Interviewer: What surface does the binder cover on this target, a DUF6957 domain-containing protein from an unclassified Pseudomonas?

The target sequence is MVSDSDLLGDLFYGFARPLHGSWLNDDELIRLSREVFPSKPYCIVRNWMLLDVILSEPLRKELKARGQQPVVLYAQSVISHSSGTKAPGQSVCTSFQDFFDDGFFESDETLYILAGRGSRKHTNLRAIAALRASVKAA

The starting nanobody sequence is QVQLVESGGGLVQAGGSLRLSCAASGFSISGAVLAWYRQAPGKEREWVAAIYGSGSRTKYADSVKGRFTISRDNAKNTVYLQMNSLKPEDTAVYYCYVGYYGTYWGQGTQVTVSA

A model of the two together, with the target as the first chain:
Amino acid sequence: MVSDSDLLGDLFYGFARPLHGSWLNDDELIRLSREVFPSKPYCIVRNWMLLDVILSEPLRKELKARGQQPVVLYAQSVISHSSGTKAPGQSVCTSFQDFFDDGFFESDETLYILAGRGSRKHTNLRAIAALRASVKAA
Amino acid sequence: QVQLVESGGGLVQAGGSLRLSCAASGFSISGAVLAWYRQAPGKEREWVAAIYGSGSRTKYADSVKGRFTISRDNAKNTVYLQMNSLKPEDTAVYYCYVGYYGTYWGQGTQVTVSA
């Protein structure tokens, strides 16, 4: 049986497709976000991963019926949350994707703005559960 | 070489309409935050409108909601501002802004709304 430590090790240190979000520095991105982004909460994050979760067919159909995709965002570092719900330096692991386009990820009624280097890879629900437990314990 | 070029400004009577264009060259506007700002004489530059998420998300300053519409054409690498029901208070130099992958400003185009 694979341990949670082994799952997290593979998740963080295994192969993933490199991506890049915003090239703006933190101050520039905070200023832009205050002016441009909507009244609903937004969260600027760094060191992020888009996780394509391999699901059974029934679960995939359930998500599709809700207008969601089997993608979860994880980020090691919150830079700024518009309402302060997340403190700077906290990690975050979202629910499933409601929307994603070019570095703007929506889930849980929050717009996540992806800054700097990140990655994308496939994973499974056990790895996601381990990841969420890790985020909650931090 | 990166450039943003605004056009479509001019003189118009109150209640009239103008359409501003901003053509980008040297980079793709796809995936960027595109915005319009304006600056009236003696005032600070203020944000007017923005579009992001490949054109699926827009936001407007309260002073222009319902009158102005921002849009983009990624194939032409161009962002637009349709300005309807113009007021003398809308008189300003309008600047195109592109952010997210870098910060780029246009040179500005004058809009003058006469009473």

Designer: It covers a hydrophobic patch with acidic edges. The target's helical Leu32 and Val36, loop residue Phe37, and strand residues Phe99 and Phe104 form the patch, with Glu35, Asp101, Asp102 and Trp23 around it. All three binder CDRs make contact, as do framework Tyr37 and Trp47. Numbering runs sequentially along each chain, without an antibody scheme. Every structure and outcome here is computed, and no affinity is measured.

Interviewer: What happens with A50D+R57Q, both in CDR2?

Designer: Predicted affinity decreases sharply, and the variant has no reliable pose. In the parent sequence, Ala50 rests on target Val36, while Arg57 lies against target Phe99 and forms a salt bridge with Glu106. Burying a carboxylate against valine is probably costly, and glutamine cannot keep the salt bridge, but either substitution could be responsible.

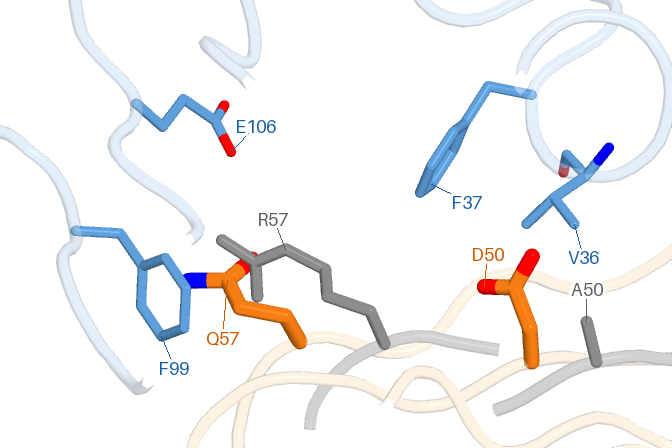
A50D+R57Q near target Val36, Phe37, Phe99 and Glu106, with old side chains in gray, new ones in orange and target residues in blue. In every panel, a dashed line is a polar contact in that particular model; only those that persist from model to model count as bonds in the text.

Interviewer: And G31K+Y52M, in CDR1 and CDR2?

Designer: Predicted affinity is lower. Gly31 makes a backbone hydrogen bond to target Asp102, whereas lysine only leans against it. Met52 keeps tyrosine's contacts with target Phe37 and Phe104 but misses Leu111. Binder Ser54 also loses its bond to Asp102, although binder Tyr101 gains one. The rearrangement around that aspartate may contribute to the loss.

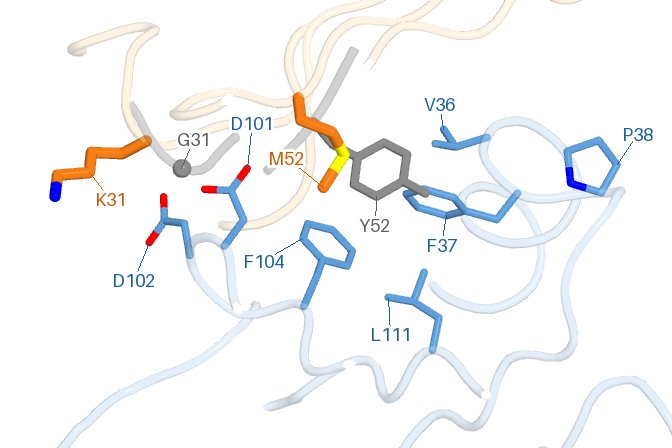
G31K+Y52M beside target Phe37, Asp102, Phe104 and Leu111.

Interviewer: How does S56P+R57I fare?

Designer: It comes out far behind in the prediction, with no dependable placement. Binder Ser56 only grazes target Phe99, but proline removes a backbone NH and could distort CDR2. Isoleucine meanwhile gives up Arg57's salt bridge. Their effects cannot be separated.

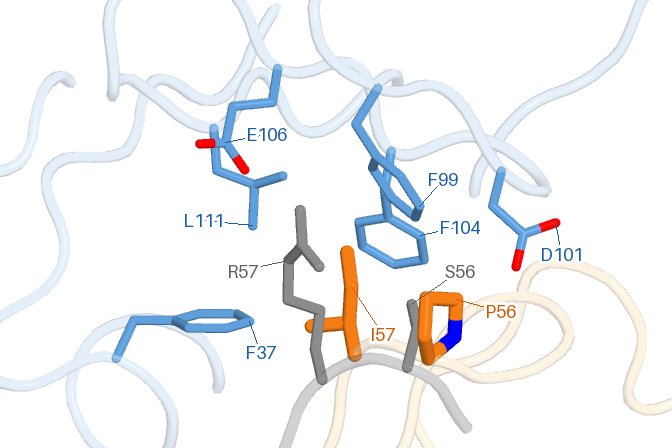
S56P+R57I near target Phe99, Asp101, Phe104 and Glu106.

Interviewer: What about Y97K+Y100I in CDR3?

Designer: Predicted affinity is much lower, and the complex is uncertain. Binder Tyr97 normally covers target Leu32. Tyr100 contacts target Gly21, Ser22 and Phe104, with hydrogen bonds to Ser22 and the Trp23 backbone. Both rings go at once, and lysine's charge seems a poor partner for leucine.

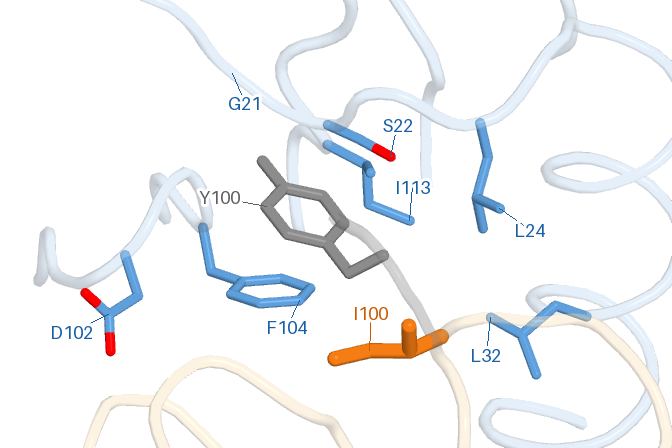
Y100I near target Gly21, Ser22, Leu24 and Phe104.

Interviewer: And Y100F+Y101D?

Designer: Predicted affinity decreases. Binder Phe100 has none of the tyrosine's hydrogen bonds and only brushes target Trp23 and Leu24. The binder's new Asp101 still touches Trp23, as its tyrosine does, but brings negative charge to an acidic surface, which may hurt. The starting design remains the parent sequence.

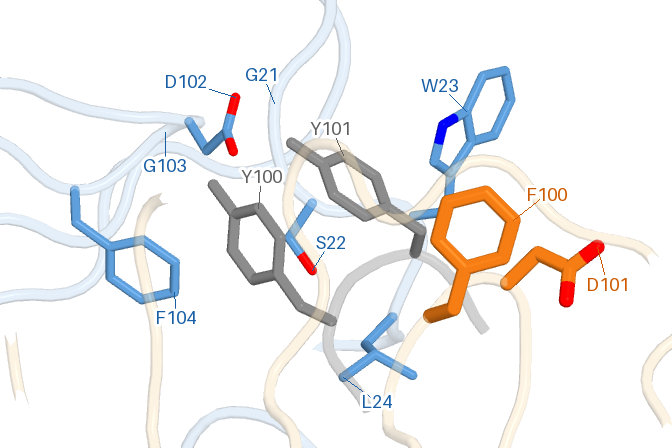
Y100F+Y101D beside target Ser22, Trp23 and Leu24.

Interviewer: What does R57L+Y101R do?

Designer: Predicted affinity increases, and this becomes the parent sequence. Binder Leu57 gives up the Glu106 salt bridge but contacts target Phe104 as well as Phe99. Binder Arg101 keeps the contact with target Trp23, while Ser54 loses its bond to Asp102. Leucine plausibly suits the two phenyl rings, and arginine can lie along an indole, though neither earns the credit alone.

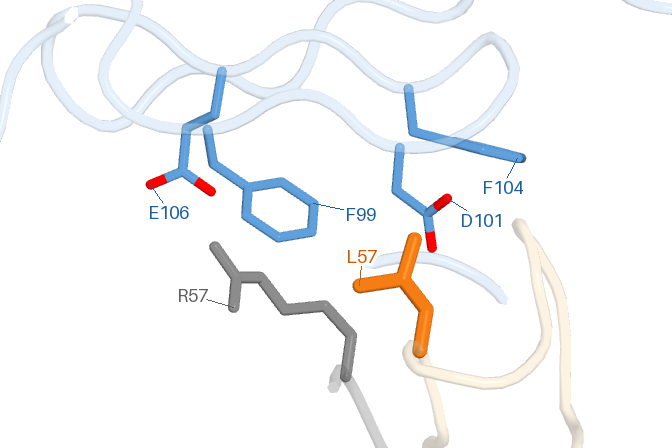
R57L near target Phe99, Phe104 and Glu106.

Interviewer: How about Y52L+Y100Q?

Designer: This variant comes out ahead in the prediction, and both substitutions carry forward. Binder Leu52 retains target Phe37 and Phe104, losing the hydrogen bond that Tyr52 makes to the Phe37 backbone in the parent sequence. Tyr100 there rests on target Trp23, which glutamine hardly reaches. Elsewhere, binder Ser56 gains a backbone hydrogen bond to target Asp101 and Lys59 meets Val36, while Leu57 leaves Phe99. Smaller side chains may let CDR2 settle differently.

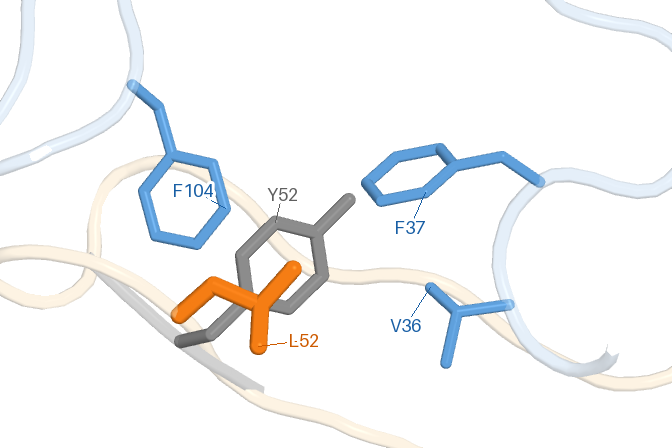
Y52L beside target Val36, Phe37 and Phe104.

Interviewer: What comes of Y97F+T103R in CDR3?

Designer: Predicted affinity decreases substantially. Binder Tyr97 now hydrogen-bonds to target Glu28, whereas phenylalanine lacks the hydroxyl and only skims Leu32. Thr103 touches Glu28, and arginine turns that into a salt bridge and reaches Leu24, but sits near the target's positive Arg31. Binder Tyr37 and Ser56 also lose hydrogen bonds, and Leu57 leaves Phe104. The salt bridge apparently cannot offset all this.

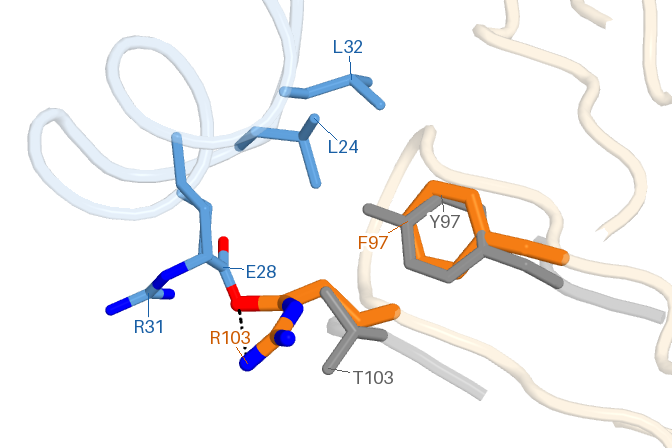
Y97F+T103R among target Leu24, Glu28, Arg31 and Leu32.

Interviewer: And G53N+G99S, in CDR2 and CDR3?

Designer: Predicted affinity is far lower, with no convincing pose. Binder Gly53 lies lightly against target Asp101, Asp102 and Phe104, and Gly99 just reaches Leu24. Such faint contacts explain little, but the loops may need glycine's small size or backbone freedom.

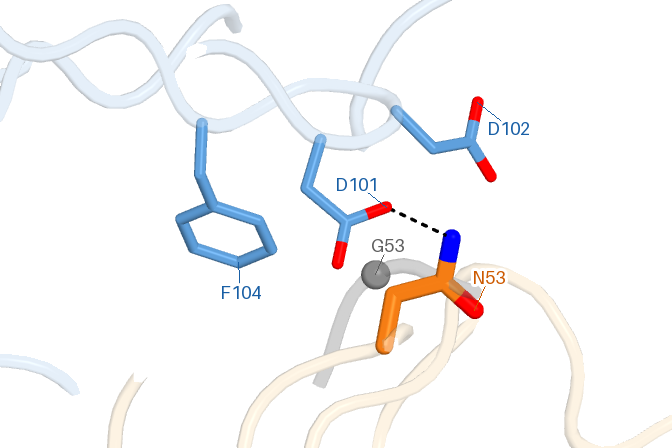
G53N near target Asp101, Asp102 and Phe104.

Interviewer: What about A50S+R101Y?

Designer: It falls well behind in the prediction, without a trustworthy complex. Serine puts a hydroxyl where binder Ala50 grazes target Val36, and tyrosine replaces the arginine on target Trp23. Since the starting design accommodates that tyrosine, polarity at binder position 50 is a reasonable suspect, although the surroundings now differ.

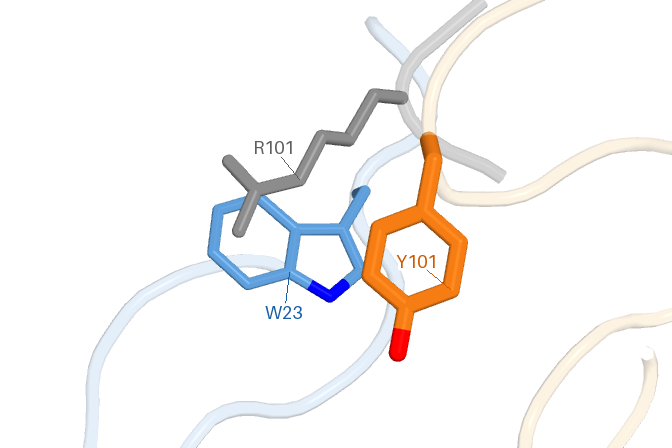
R101Y beside target Trp23, with the variant laid onto the parent sequence's pose.

Interviewer: How does L52Q+R101K do?

Designer: Predicted affinity drops steeply, and no firm pose emerges. Glutamine brings a polar amide where binder Leu52 meets target Phe37 and Phe104. Lysine keeps the charge of binder Arg101 but lacks its flat guanidinium group for target Trp23. Either change could matter.

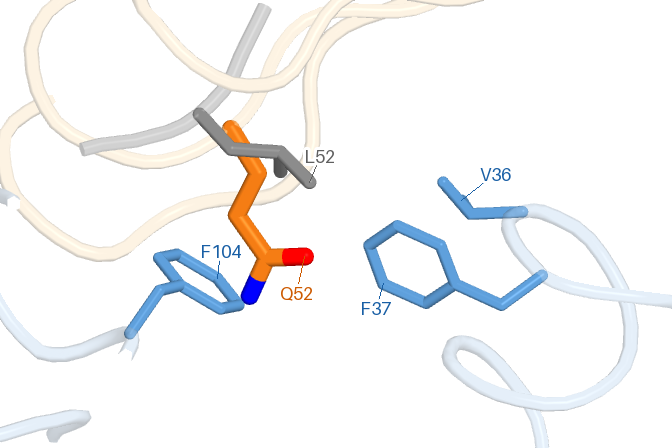
L52Q beside target Val36, Phe37 and Phe104.

Interviewer: And G53L+S56A in CDR2?

Designer: Predicted affinity is much lower. Binder Leu53 makes fuller contact than glycine, against target Asp102, Gly103 and Phe104. However, Ala56 merely touches target Asp101, where serine bonds through both backbone and side chain, and binder Ser54 loses its backbone bond there too. Added bulk seems a poor exchange for that network.

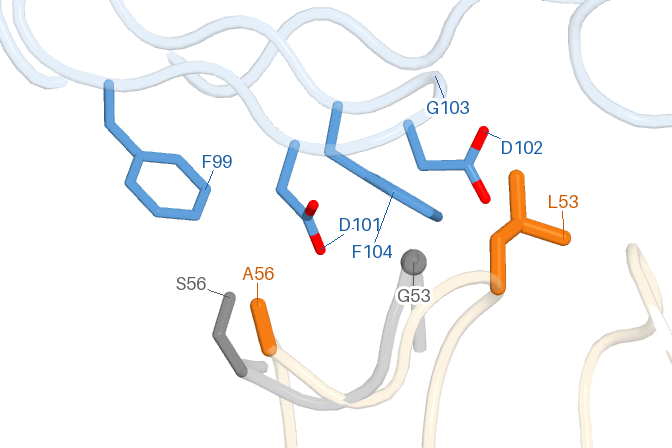
G53L+S56A near target Asp101, Asp102, Gly103 and Phe104.

Interviewer: What happens with L57F+Y97K?

Designer: The prediction puts it far behind and cannot place it reliably. Phenylalanine may be too bulky where binder Leu57 meets target Phe104. Lysine removes Tyr97's hydrogen bond to target Glu28, and with Y97K present in another large loss, the phenylalanine need not be the cause.

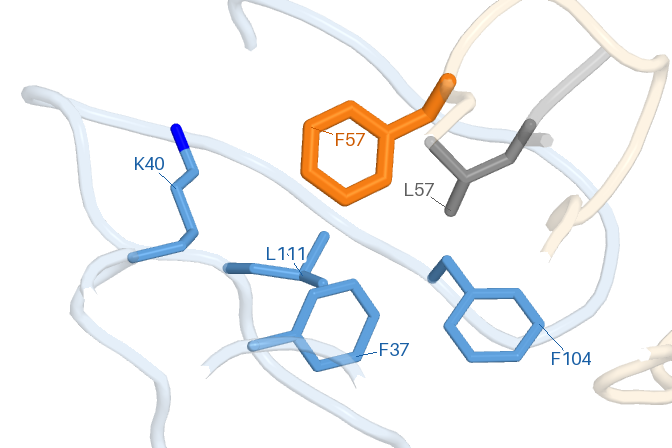
L57F near target Phe37, Lys40, Phe104 and Leu111.

Interviewer: What about V33I+Q100D, in CDR1 and CDR3?

Designer: Predicted affinity is higher, making this the parent sequence. Binder Val33 touches target Leu32, and isoleucine, one carbon larger, also reaches Phe104. Asp100, like the glutamine, has only glancing contact with target Trp23 and Leu24. Better filling of the hydrophobic patch is the visible explanation, but the pair is not separated.

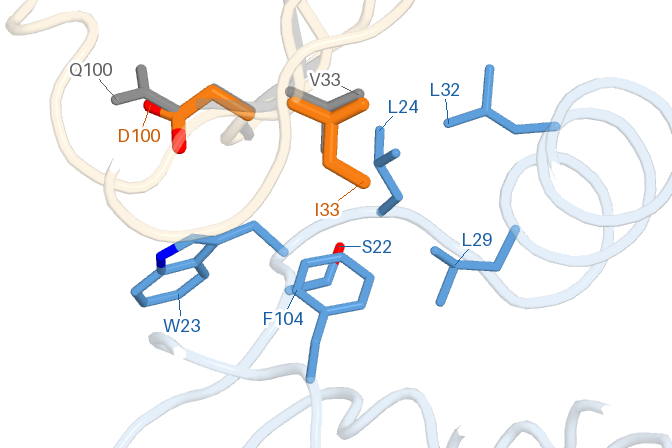
V33I+Q100D near target Trp23, Leu24, Leu32 and Phe104.

Interviewer: And L34M+L57N, in CDR1 and CDR2?

Designer: Predicted affinity decreases greatly, leaving the pose unresolved. Binder Leu34 has no consistent target contact, so methionine would presumably act through the nanobody's fold. Leu57 lies on target Phe99 and Phe104 in this parent sequence, and the polar asparagine probably covers those rings poorly.

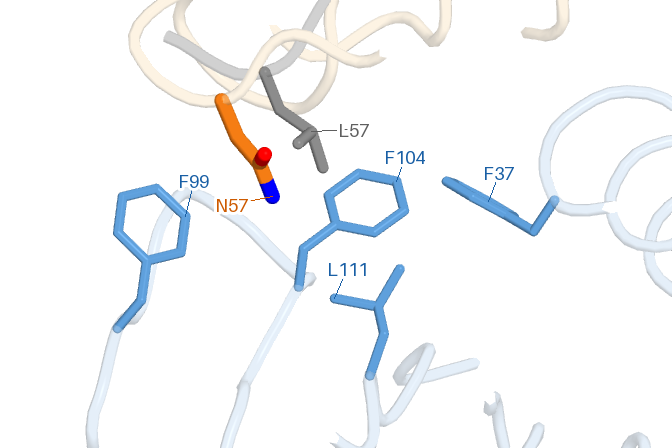
L57N near target Phe37, Phe99, Phe104 and Leu111.

Interviewer: How does S54L+K59V in CDR2 compare?

Designer: Predicted affinity is essentially unchanged, so the parent sequence stays. Binder Leu54 loses serine's side-chain bond to target Asp101 but keeps the backbone bond and touches Asp102, while Gly55 gains a backbone bond to Asp101. Val59 contacts target Val36 and Phe37 just as lysine does. The gains and losses may cancel.

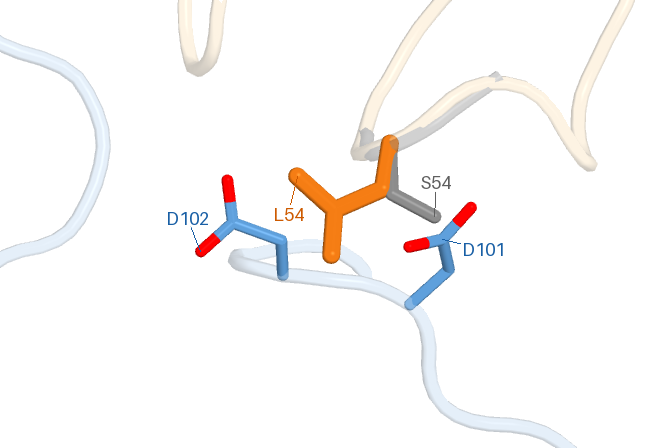
S54L beside target Asp101 and Asp102.

Interviewer: What does G31V+G55N do, in CDR1 and CDR2?

Designer: It comes out behind in the prediction and is not kept. Binder Gly31 grazes target Asp102, while valine has no lasting contact. Asn55, like glycine, hardly touches target Asp101, and binder Ala50 loses its contact with Val36. These small changes explain little, though altered loop shape is possible.

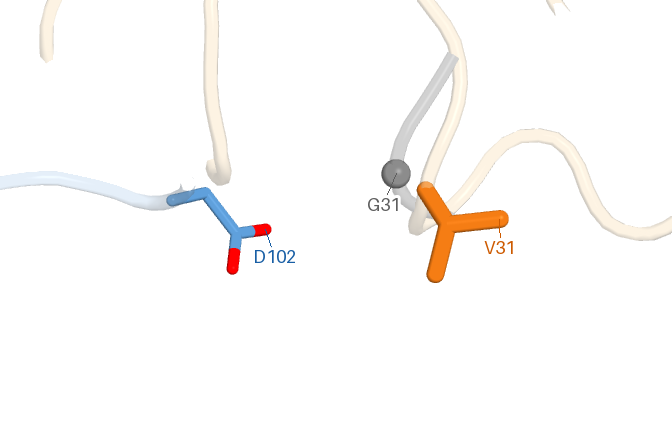
G31V near target Asp102.

Interviewer: Which design is best overall?

Designer: The one carrying V33I+Y52L+R57L+Y100D+Y101R relative to the start. Its predicted affinity is much higher, and its interface is modelled with confidence.

Its sequence is QVQLVESGGGLVQAGGSLRLSCAASGFSISGAILAWYRQAPGKEREWVAAILGSGSLTKYADSVKGRFTISRDNAKNTVYLQMNSLKPEDTAVYYCYVGDRGTYWGQGTQVTVSA

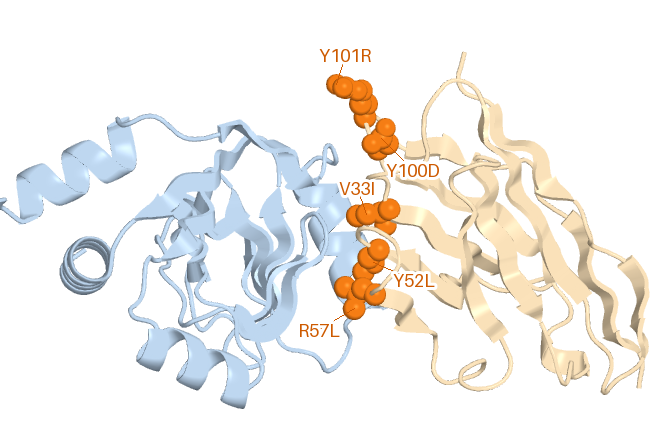
The whole final complex, with the target in pale blue, the binder in pale orange and side chains differing from the start as orange spheres.

Interviewer: What does this target want from a binder?

Designer: The predictions favor aliphatic side chains over its hydrophobic center, although substitutions come in pairs, so individual preferences are inferences. Binder Ile33, Leu52 and Leu57 converge on target Phe104 and also cover Leu32, Phe37 and Phe99, respectively. Binder Ala50, Trp47 and Lys59 cover target Val36. Fit appears to matter too, since variants with methionine at 52, or isoleucine or phenylalanine at 57, come out behind.

At the edges, the predictions favor hydrogen bonds: binder Ser54 and Ser56 to target Asp101, Tyr97 to Glu28, and Tyr37 to Arg31 and Glu35. Arginine is the favored choice at binder position 101, against target Trp23. Position 100 accepts a polar residue with little contact, and positions 54 and 59 tolerate some change together.

The predictions argue against polar substitutions at binder positions 50, 52 and 57, replacing Ser56 or Tyr97, adding side chains to the loop glycines, and placing a positive charge beside target Arg31.